The target is HxsD, a His-Xaa-Ser system protein from Xanthomonadales, possibly a single domain of it: MAPIRLSMDAGFFSAEVIARTAHRYTDHFFVELTSSDDVHVVTLTPKRDEVDSTSIEGRFRNDALDERLRERIRAETADLQVSLVQSALRQAMPTGPES

The starting binder is a nanobody of 118 residues, numbered sequentially rather than by an antibody scheme: EVQLQASGGGLVQPGGSLRLSCAASGITVSRALMSWYRQAPGKQREVVATITKKGTPHYQDSVEGRFTISRDMAKNTVYLQMNSLKPEDTAVYFCNAQSYYPPPAEYWGQGTQVTVSS

Predicted starting complex, target first:
């Protein structure tokens, strides 16, 4: 079965983003990732001849942009979660309980 | 507007050589991930060579040692030197640019036909 090969800039897309993106495709594709400092090379091989591979390259690129946005949102909300825990711990100190 | 103009394709015999050119405008080749893709009849488009912003080349296994990607920053042009051509290299070759300046965008050139036949 003919593989689909594409390259993604490693400075813009983290390896985690590419891996999360590729995971969306494992139902119908064998996925190979090769990473270096500058580029991720993604190879998607249809598991069966019936798998529709049309537009997969473009879909993968868009999904990677979405996963990158999700990565940034997770980082921002993690800081908030830490702040909320620290505030709760301060409220539990001897001067007063958490409201 | 970003434009990528691919040229240099043609008909060659097995073992022959061709040099493809991708002239870019509206984008600087050193500020983008520049790649050559190819699409053979009835097949999916696949990356064959990439040159990174730092100038580091990467190749698909089937072309490594035969193809060389390079760039000329003064001409804002990316090249693919193809040596020891085989019939399986017959395809339409496309230049691709990935710009990562917000908003991120991908650009494709028109294809140039490479035919390797005796």

The site on the target includes a strand running from I4 to D9, the neighboring V39, loop residues D38 and F12, and a helical face bearing E57, R61 and L65. The nanobody meets it with its framework and all three CDR loops. All structures here are computed, and every effect on binding is a prediction drawn from them, not a measurement. Each step makes a replacement in the binder and compares the result with the running best, initially the starting design.

Step 1. Binder Y100, in CDR3, rests against the target's D9 and F12. Is the interaction with the target likely to be reinforced by Y100E?

Prediction: No, it is likely undermined, and severely. The variant cannot be placed reliably on the target. In this design, giving up the ring while bringing a negative charge toward D9 may cost too much. The starting design stays.

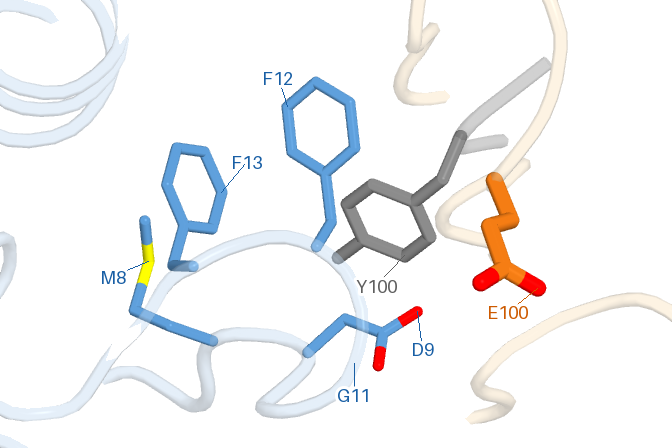
Y100E beside target D9, F12 and F13, with the old side chain in gray, the new one in orange and target residues in blue. Throughout, dashed lines are the polar contacts of just the one model drawn; the text counts only contacts that most of the models share.

Step 2. Binder T50, in CDR2, forms a hydrogen bond with target S7. What does T50A do to binding?

Prediction: It greatly weakens modelled binding, and no trustworthy complex emerges. Alanine has no hydroxyl, so losing the bond to S7 is a likely cause. We keep T50.

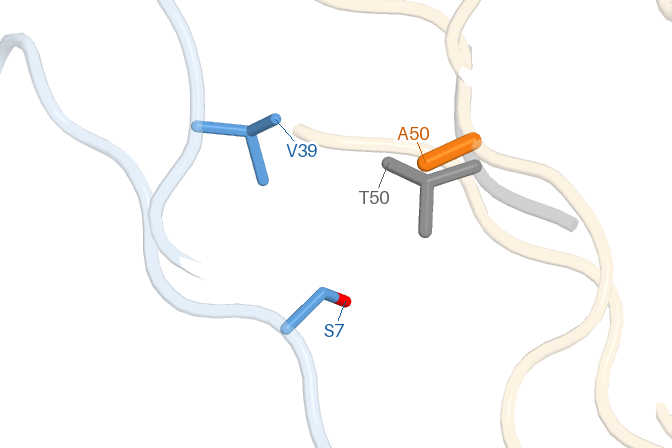
T50A with target S7 and V39.

Step 3. Binder H58, also in CDR2, lies against target V39. If we make H58V, do we lose affinity?

Prediction: Yes, predicted affinity falls sharply, and the binder's position becomes uncertain. Valine might seem a natural partner for another valine, but it is shorter than histidine and may not reach as the flat ring does. H58 remains.

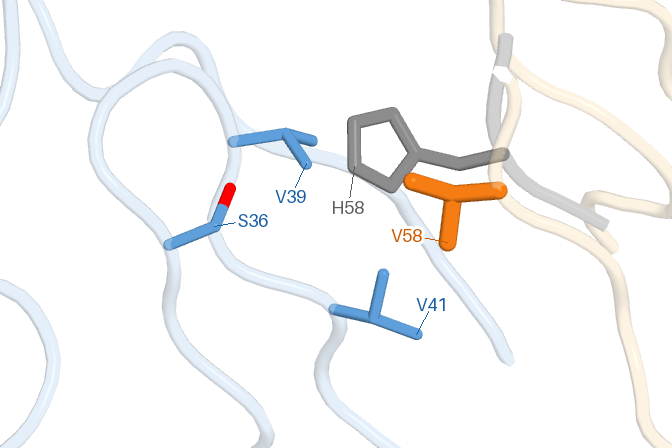
H58V near target S36, V39 and V41.

Step 4. Binder L33, in CDR1, contacts target S7, M8, D9 and V39. Is L33Q likely to reinforce the interaction?

Prediction: No, it is likely to be badly undermined. The model finds no convincing way to seat the variant. A polar amide here probably gives up water without finding good hydrogen-bond partners in return. The replacement is dropped.

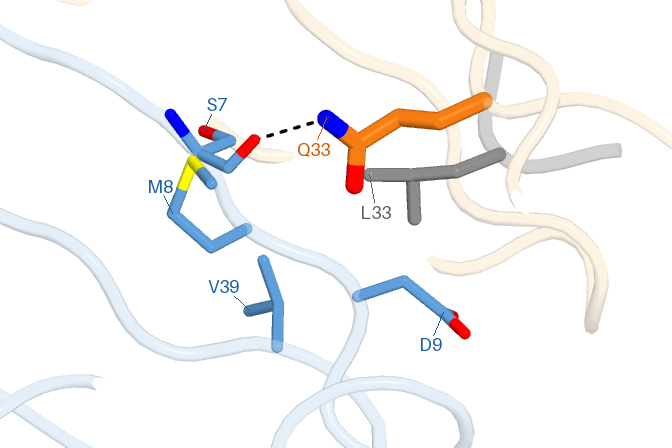
L33Q among target S7, M8, D9 and V39.

Step 5. We return to binder Y100 and its contacts with target D9 and F12. What does Y100K do to binding?

Prediction: It weakens computed binding, though less drastically than the earlier replacements, and the arrangement of the complex is in doubt. Lysine could in principle pair with D9, but opposite charge alone does not appear to make up for the tyrosine. The starting design is still the running best.

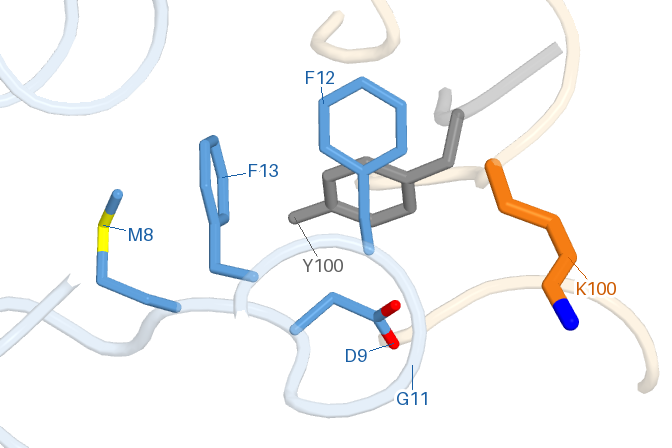
Y100K beside target D9, F12 and F13.

Step 6. Binder T50 still offers its hydroxyl to target S7. If we make T50F, do we lose affinity?

Prediction: Yes, expected affinity drops steeply, with no dependable fit to the target. Phenylalanine cannot keep the hydrogen bond, and its bulk may also crowd the strand. With both a smaller and a larger side chain faring poorly, the missing hydroxyl is the common suspect. T50 stays.

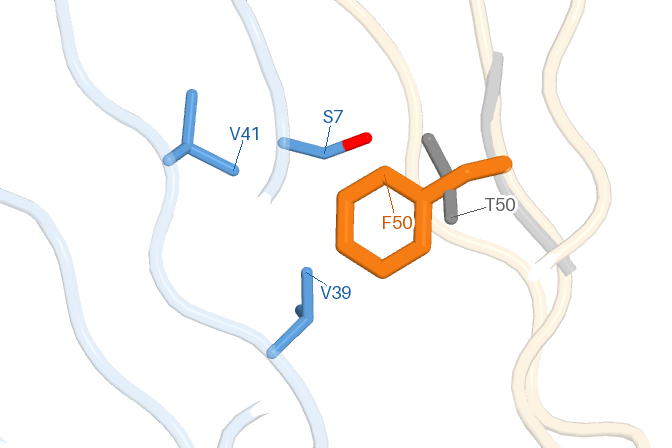
T50F, overlaid on the earlier design's pose, with target S7, V39 and V41.

Step 7. Binder L33 sits on the patch formed by target S7, M8, D9 and V39. Is the interaction likely to be reinforced by L33F?

Prediction: Yes, it is likely reinforced. F33 touches the same target residues, and its broad, flat ring probably covers them more fully.

The interface also adjusts elsewhere. Binder V47 gains contact with target S7, binder R45 loses its salt bridge to target E57, and binder P104 leaves target F12. Binder E106 is no longer close to the like-charged E57, which may help. The L33F design becomes the running best.

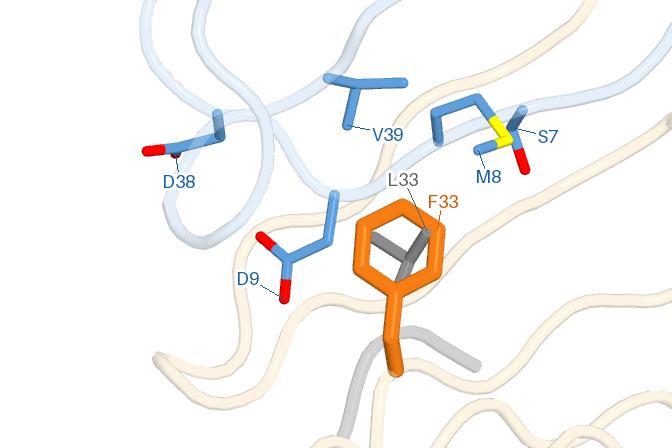
L33F with target S7, M8, D9, D38 and V39.

Step 8. In the running best, binder Y100 touches target F13 as well as D9 and F12. What does Y100F do to binding?

Prediction: It weakens predicted binding by a wide margin, leaving no credible docked arrangement. Only a hydroxyl is removed, which suggests that a polar tip matters here. The contacts show no hydrogen bond from that hydroxyl, however, so they do not explain the size of the loss. We keep Y100.

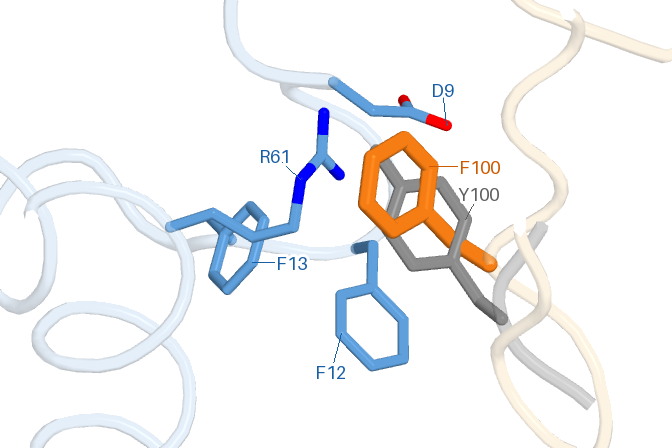
Y100F near target D9, F12, F13 and R61.

Step 9. Binder T50 retains its hydrogen bond to target S7. If we make T50V, do we lose affinity?

Prediction: Yes, modelled affinity falls heavily, and the binder has no well-defined placement. Valine is nearly the same shape as threonine, with a methyl in place of the hydroxyl. That makes this the clearest sign that the position needs the hydrogen bond, and that filling the space is not enough. T50 is retained.

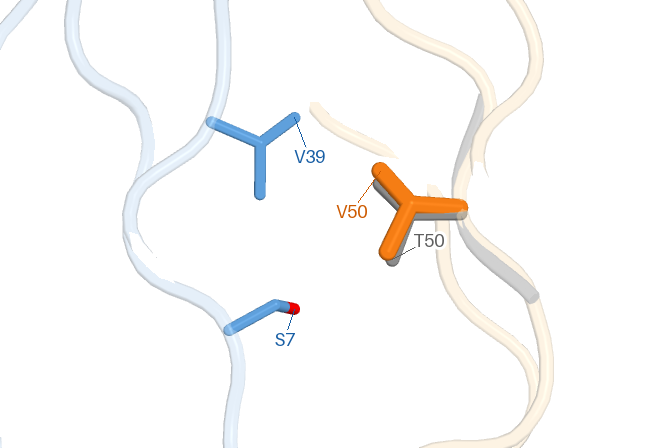
T50V with target S7 and V39.

Step 10. The backbone of binder A105, in CDR3, makes a hydrogen bond with target R61. Is A105P likely to reinforce the interaction?

Prediction: No, it is likely undermined. P105 lacks the bond to R61 and only grazes target L65, while binder P104 loses its own contact with L65. Proline restricts the backbone, and adding one after a run of prolines probably shifts the loop away from the helix.

Binder R45 regains its salt bridge to target E57 and binder Q60 contacts target R5, but binder E106 again approaches the like-charged E57. A105 stays.

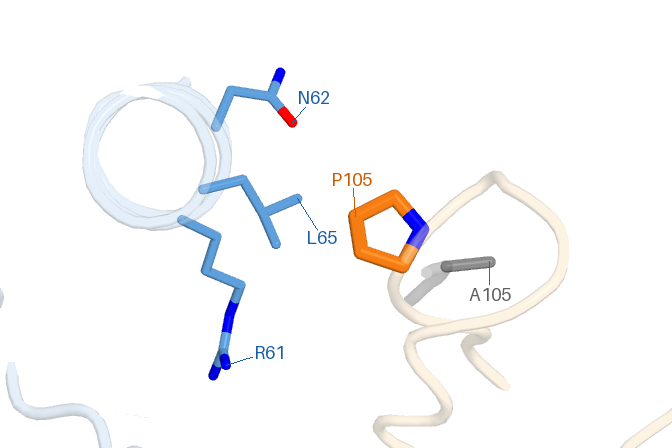
A105P beside target R61, N62 and L65.

Step 11. Binder S35, in CDR1, is another hydrogen-bond partner of target S7. What does S35E do to binding?

Prediction: It strongly weakens expected binding, and the model cannot settle on a complex. Glutamate can accept hydrogen bonds, but it is probably too long for this spot and costly to bury with its charge. We keep the serine.

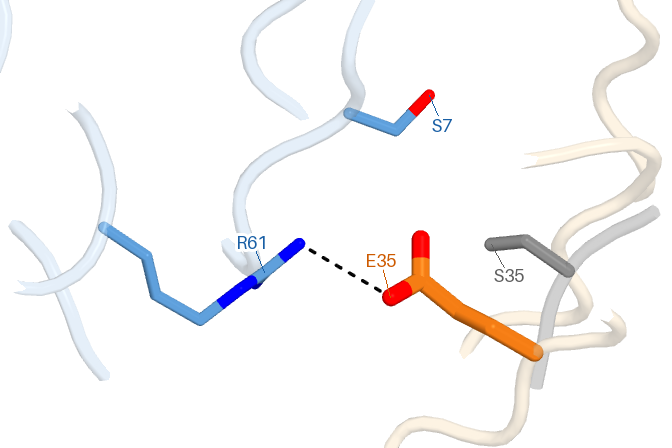
S35E with target S7 and R61.

Step 12. Binder F33 covers target S7, M8, D9 and V39. If we make F33I, do we lose affinity?

Prediction: Yes, computed affinity falls a long way, and no reliable binding geometry is found. Since leucine is tolerated here, being nonpolar is evidently not enough. Isoleucine branches next to the backbone and may be unable to spread across the patch as leucine and phenylalanine do. F33 remains.

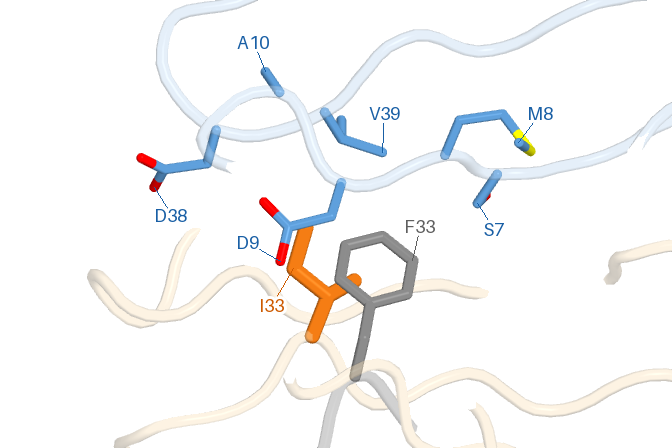
F33I among target S7, M8, D9, D38 and V39.

Step 13. Binder T56, in CDR2, forms a hydrogen bond with target D38. Is the interaction likely to be reinforced by T56I?

Prediction: Yes, it is likely reinforced. I56 gives up the hydrogen bond and rests against D38 instead. A bond that water can readily replace may be worth little, and the larger side chain may offer more by covering surface. Unlike the hydroxyl of binder T50, this one appears dispensable. The running best is now L33F/T56I.

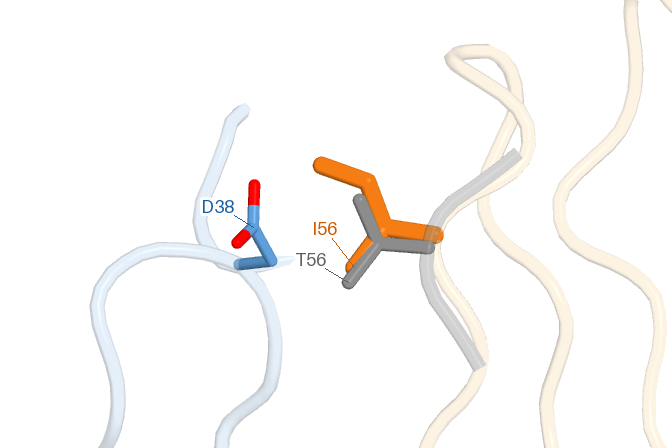
T56I next to target D38.

Step 14. In this design, binder Y100 contacts target D9 and F12. What does Y100E do to binding here?

Prediction: It strengthens modelled binding. E100 keeps contact with F12, and binder P104 returns to F12 as well. The smaller side chain may let CDR3 settle more closely there, although it puts a negative charge near D9.

The same replacement is predicted to do great harm in step 1. The two backgrounds differ by L33F/T56I, and no variant shows whether one or both are needed for the reversal. Nor do the contacts fully explain it. We carry L33F/T56I/Y100E forward.

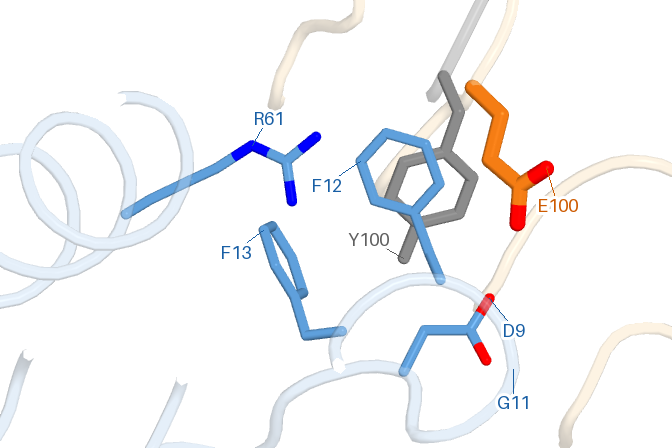
Y100E near target D9, F12, F13 and R61.

Step 15. Binder E100 touches target F12 and lies close to the like-charged D9. If we make E100V, do we lose affinity?

Prediction: Yes, predicted affinity falls. V100 still touches F12 and removes the charge beside D9, so the contacts do not account for the loss. Glutamate's length or its compatibility with water may suit the loop better than a short, branched, nonpolar side chain. E100 stays.

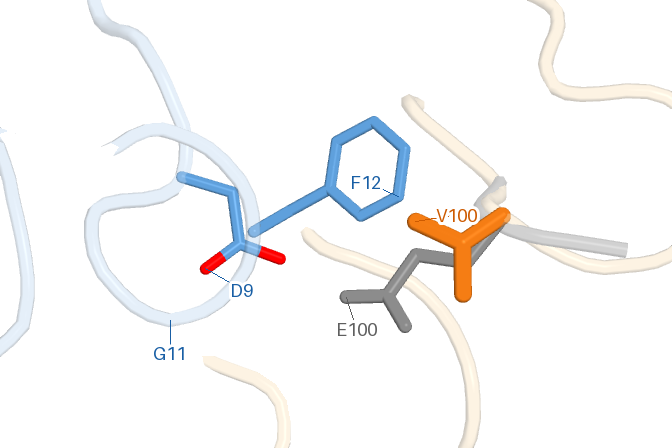
E100V with target D9, G11 and F12.

Step 16. Binder K54, in CDR2, forms a salt bridge with target D38 in the starting design but only brushes it in the running best. Is K54I likely to reinforce the interaction?

Prediction: No, it is likely undermined to a large degree, and the complex is no longer modelled with any certainty. So faint a contact does not explain this. Lysine may attract the acidic D38 from a distance, or help the loop keep its shape. We keep K54.

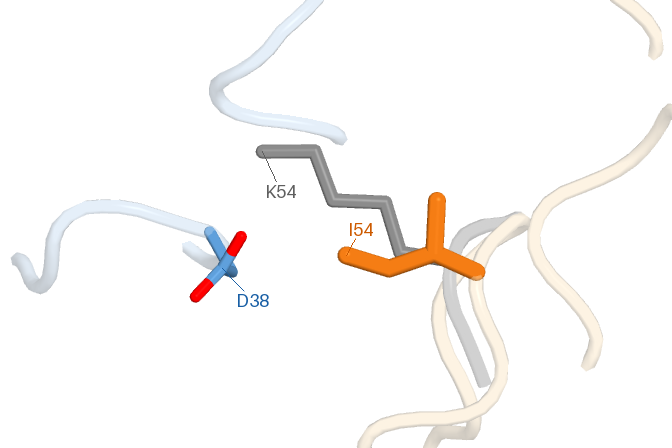
K54I, overlaid on the earlier design's pose, with target D38.

Step 17. Binder K53, whose salt bridge to target D9 is present in the starting design, now makes only marginal contact with it. What does K53N do to binding?

Prediction: It markedly weakens expected binding, and the variant finds no secure position on the target. Asparagine is polar but shorter and uncharged. A positive charge may be useful near the acidic D9 and binder E100, though the slight contact alone cannot establish that. K53 is retained.

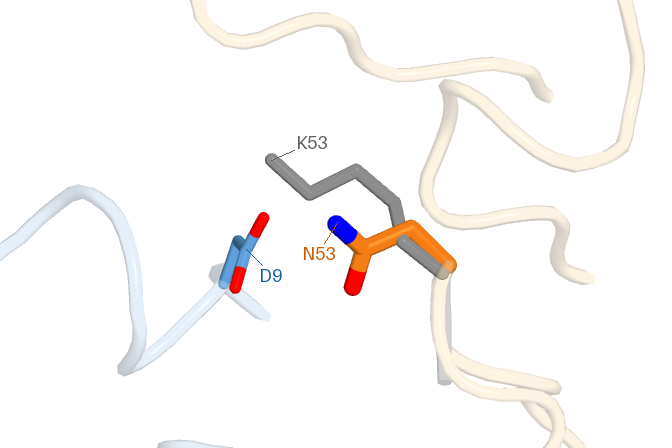
K53N, overlaid on the earlier design's pose, with target D9.

The best design overall carries L33F/T56I/Y100E. It is predicted to bind far better than the starting design, and its interface is modelled with confidence: EVQLQASGGGLVQPGGSLRLSCAASGITVSRAFMSWYRQAPGKQREVVATITKKGIPHYQDSVEGRFTISRDMAKNTVYLQMNSLKPEDTAVYFCNAQSEYPPPAEYWGQGTQVTVSS

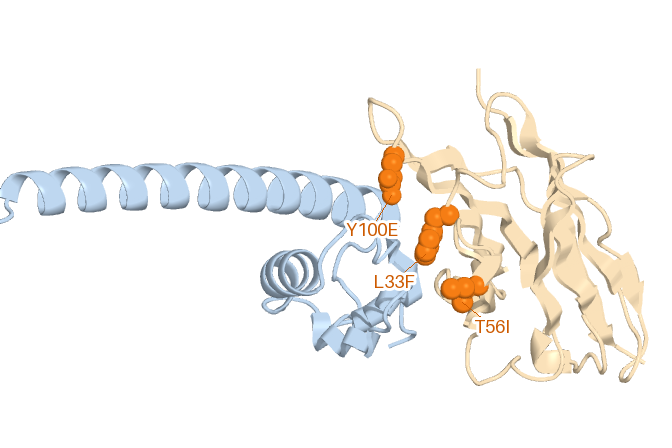
The whole final complex, with the target in pale blue, the binder in pale orange and the side chains that differ from the start as orange spheres.

For this target, the predictions favor a binder that holds the strand around S7 with well-placed hydrogen bonds. Binder S35 and T50 bond to S7, while binder Y37 and Q98 bond to its backbone. Binder R45 and V47 pair backbone to backbone with target R5, which also forms a salt bridge with binder E46. Of these positions, only 35 and 50 are varied here, and both favor their small hydroxyl-bearing side chains.

Around that center, shape seems to matter. The predictions favor phenylalanine at binder position 33, over target S7, M8, D9 and V39. They also favor histidine at 58 against target V39, and isoleucine at 56 against target D38. Lysines at binder positions 53 and 54 are worth keeping near the target's acidic D9 and D38, even though their direct contacts are faint.

In CDR3, the favored design uses Q98, S99 and E106 to meet target R61, and P104 to cover target F12 and L65. Binder position 100 depends on context, with glutamate favored only in the L33F/T56I background.

The predictions argue against removing the hydroxyl at binder position 50 or putting a long, charged side chain at 35. They also disfavor glutamine or isoleucine at 33, valine at 58, proline at 105, and loss of either CDR2 lysine. At 100, lysine, phenylalanine and valine each lower predicted binding in the design where they are tried.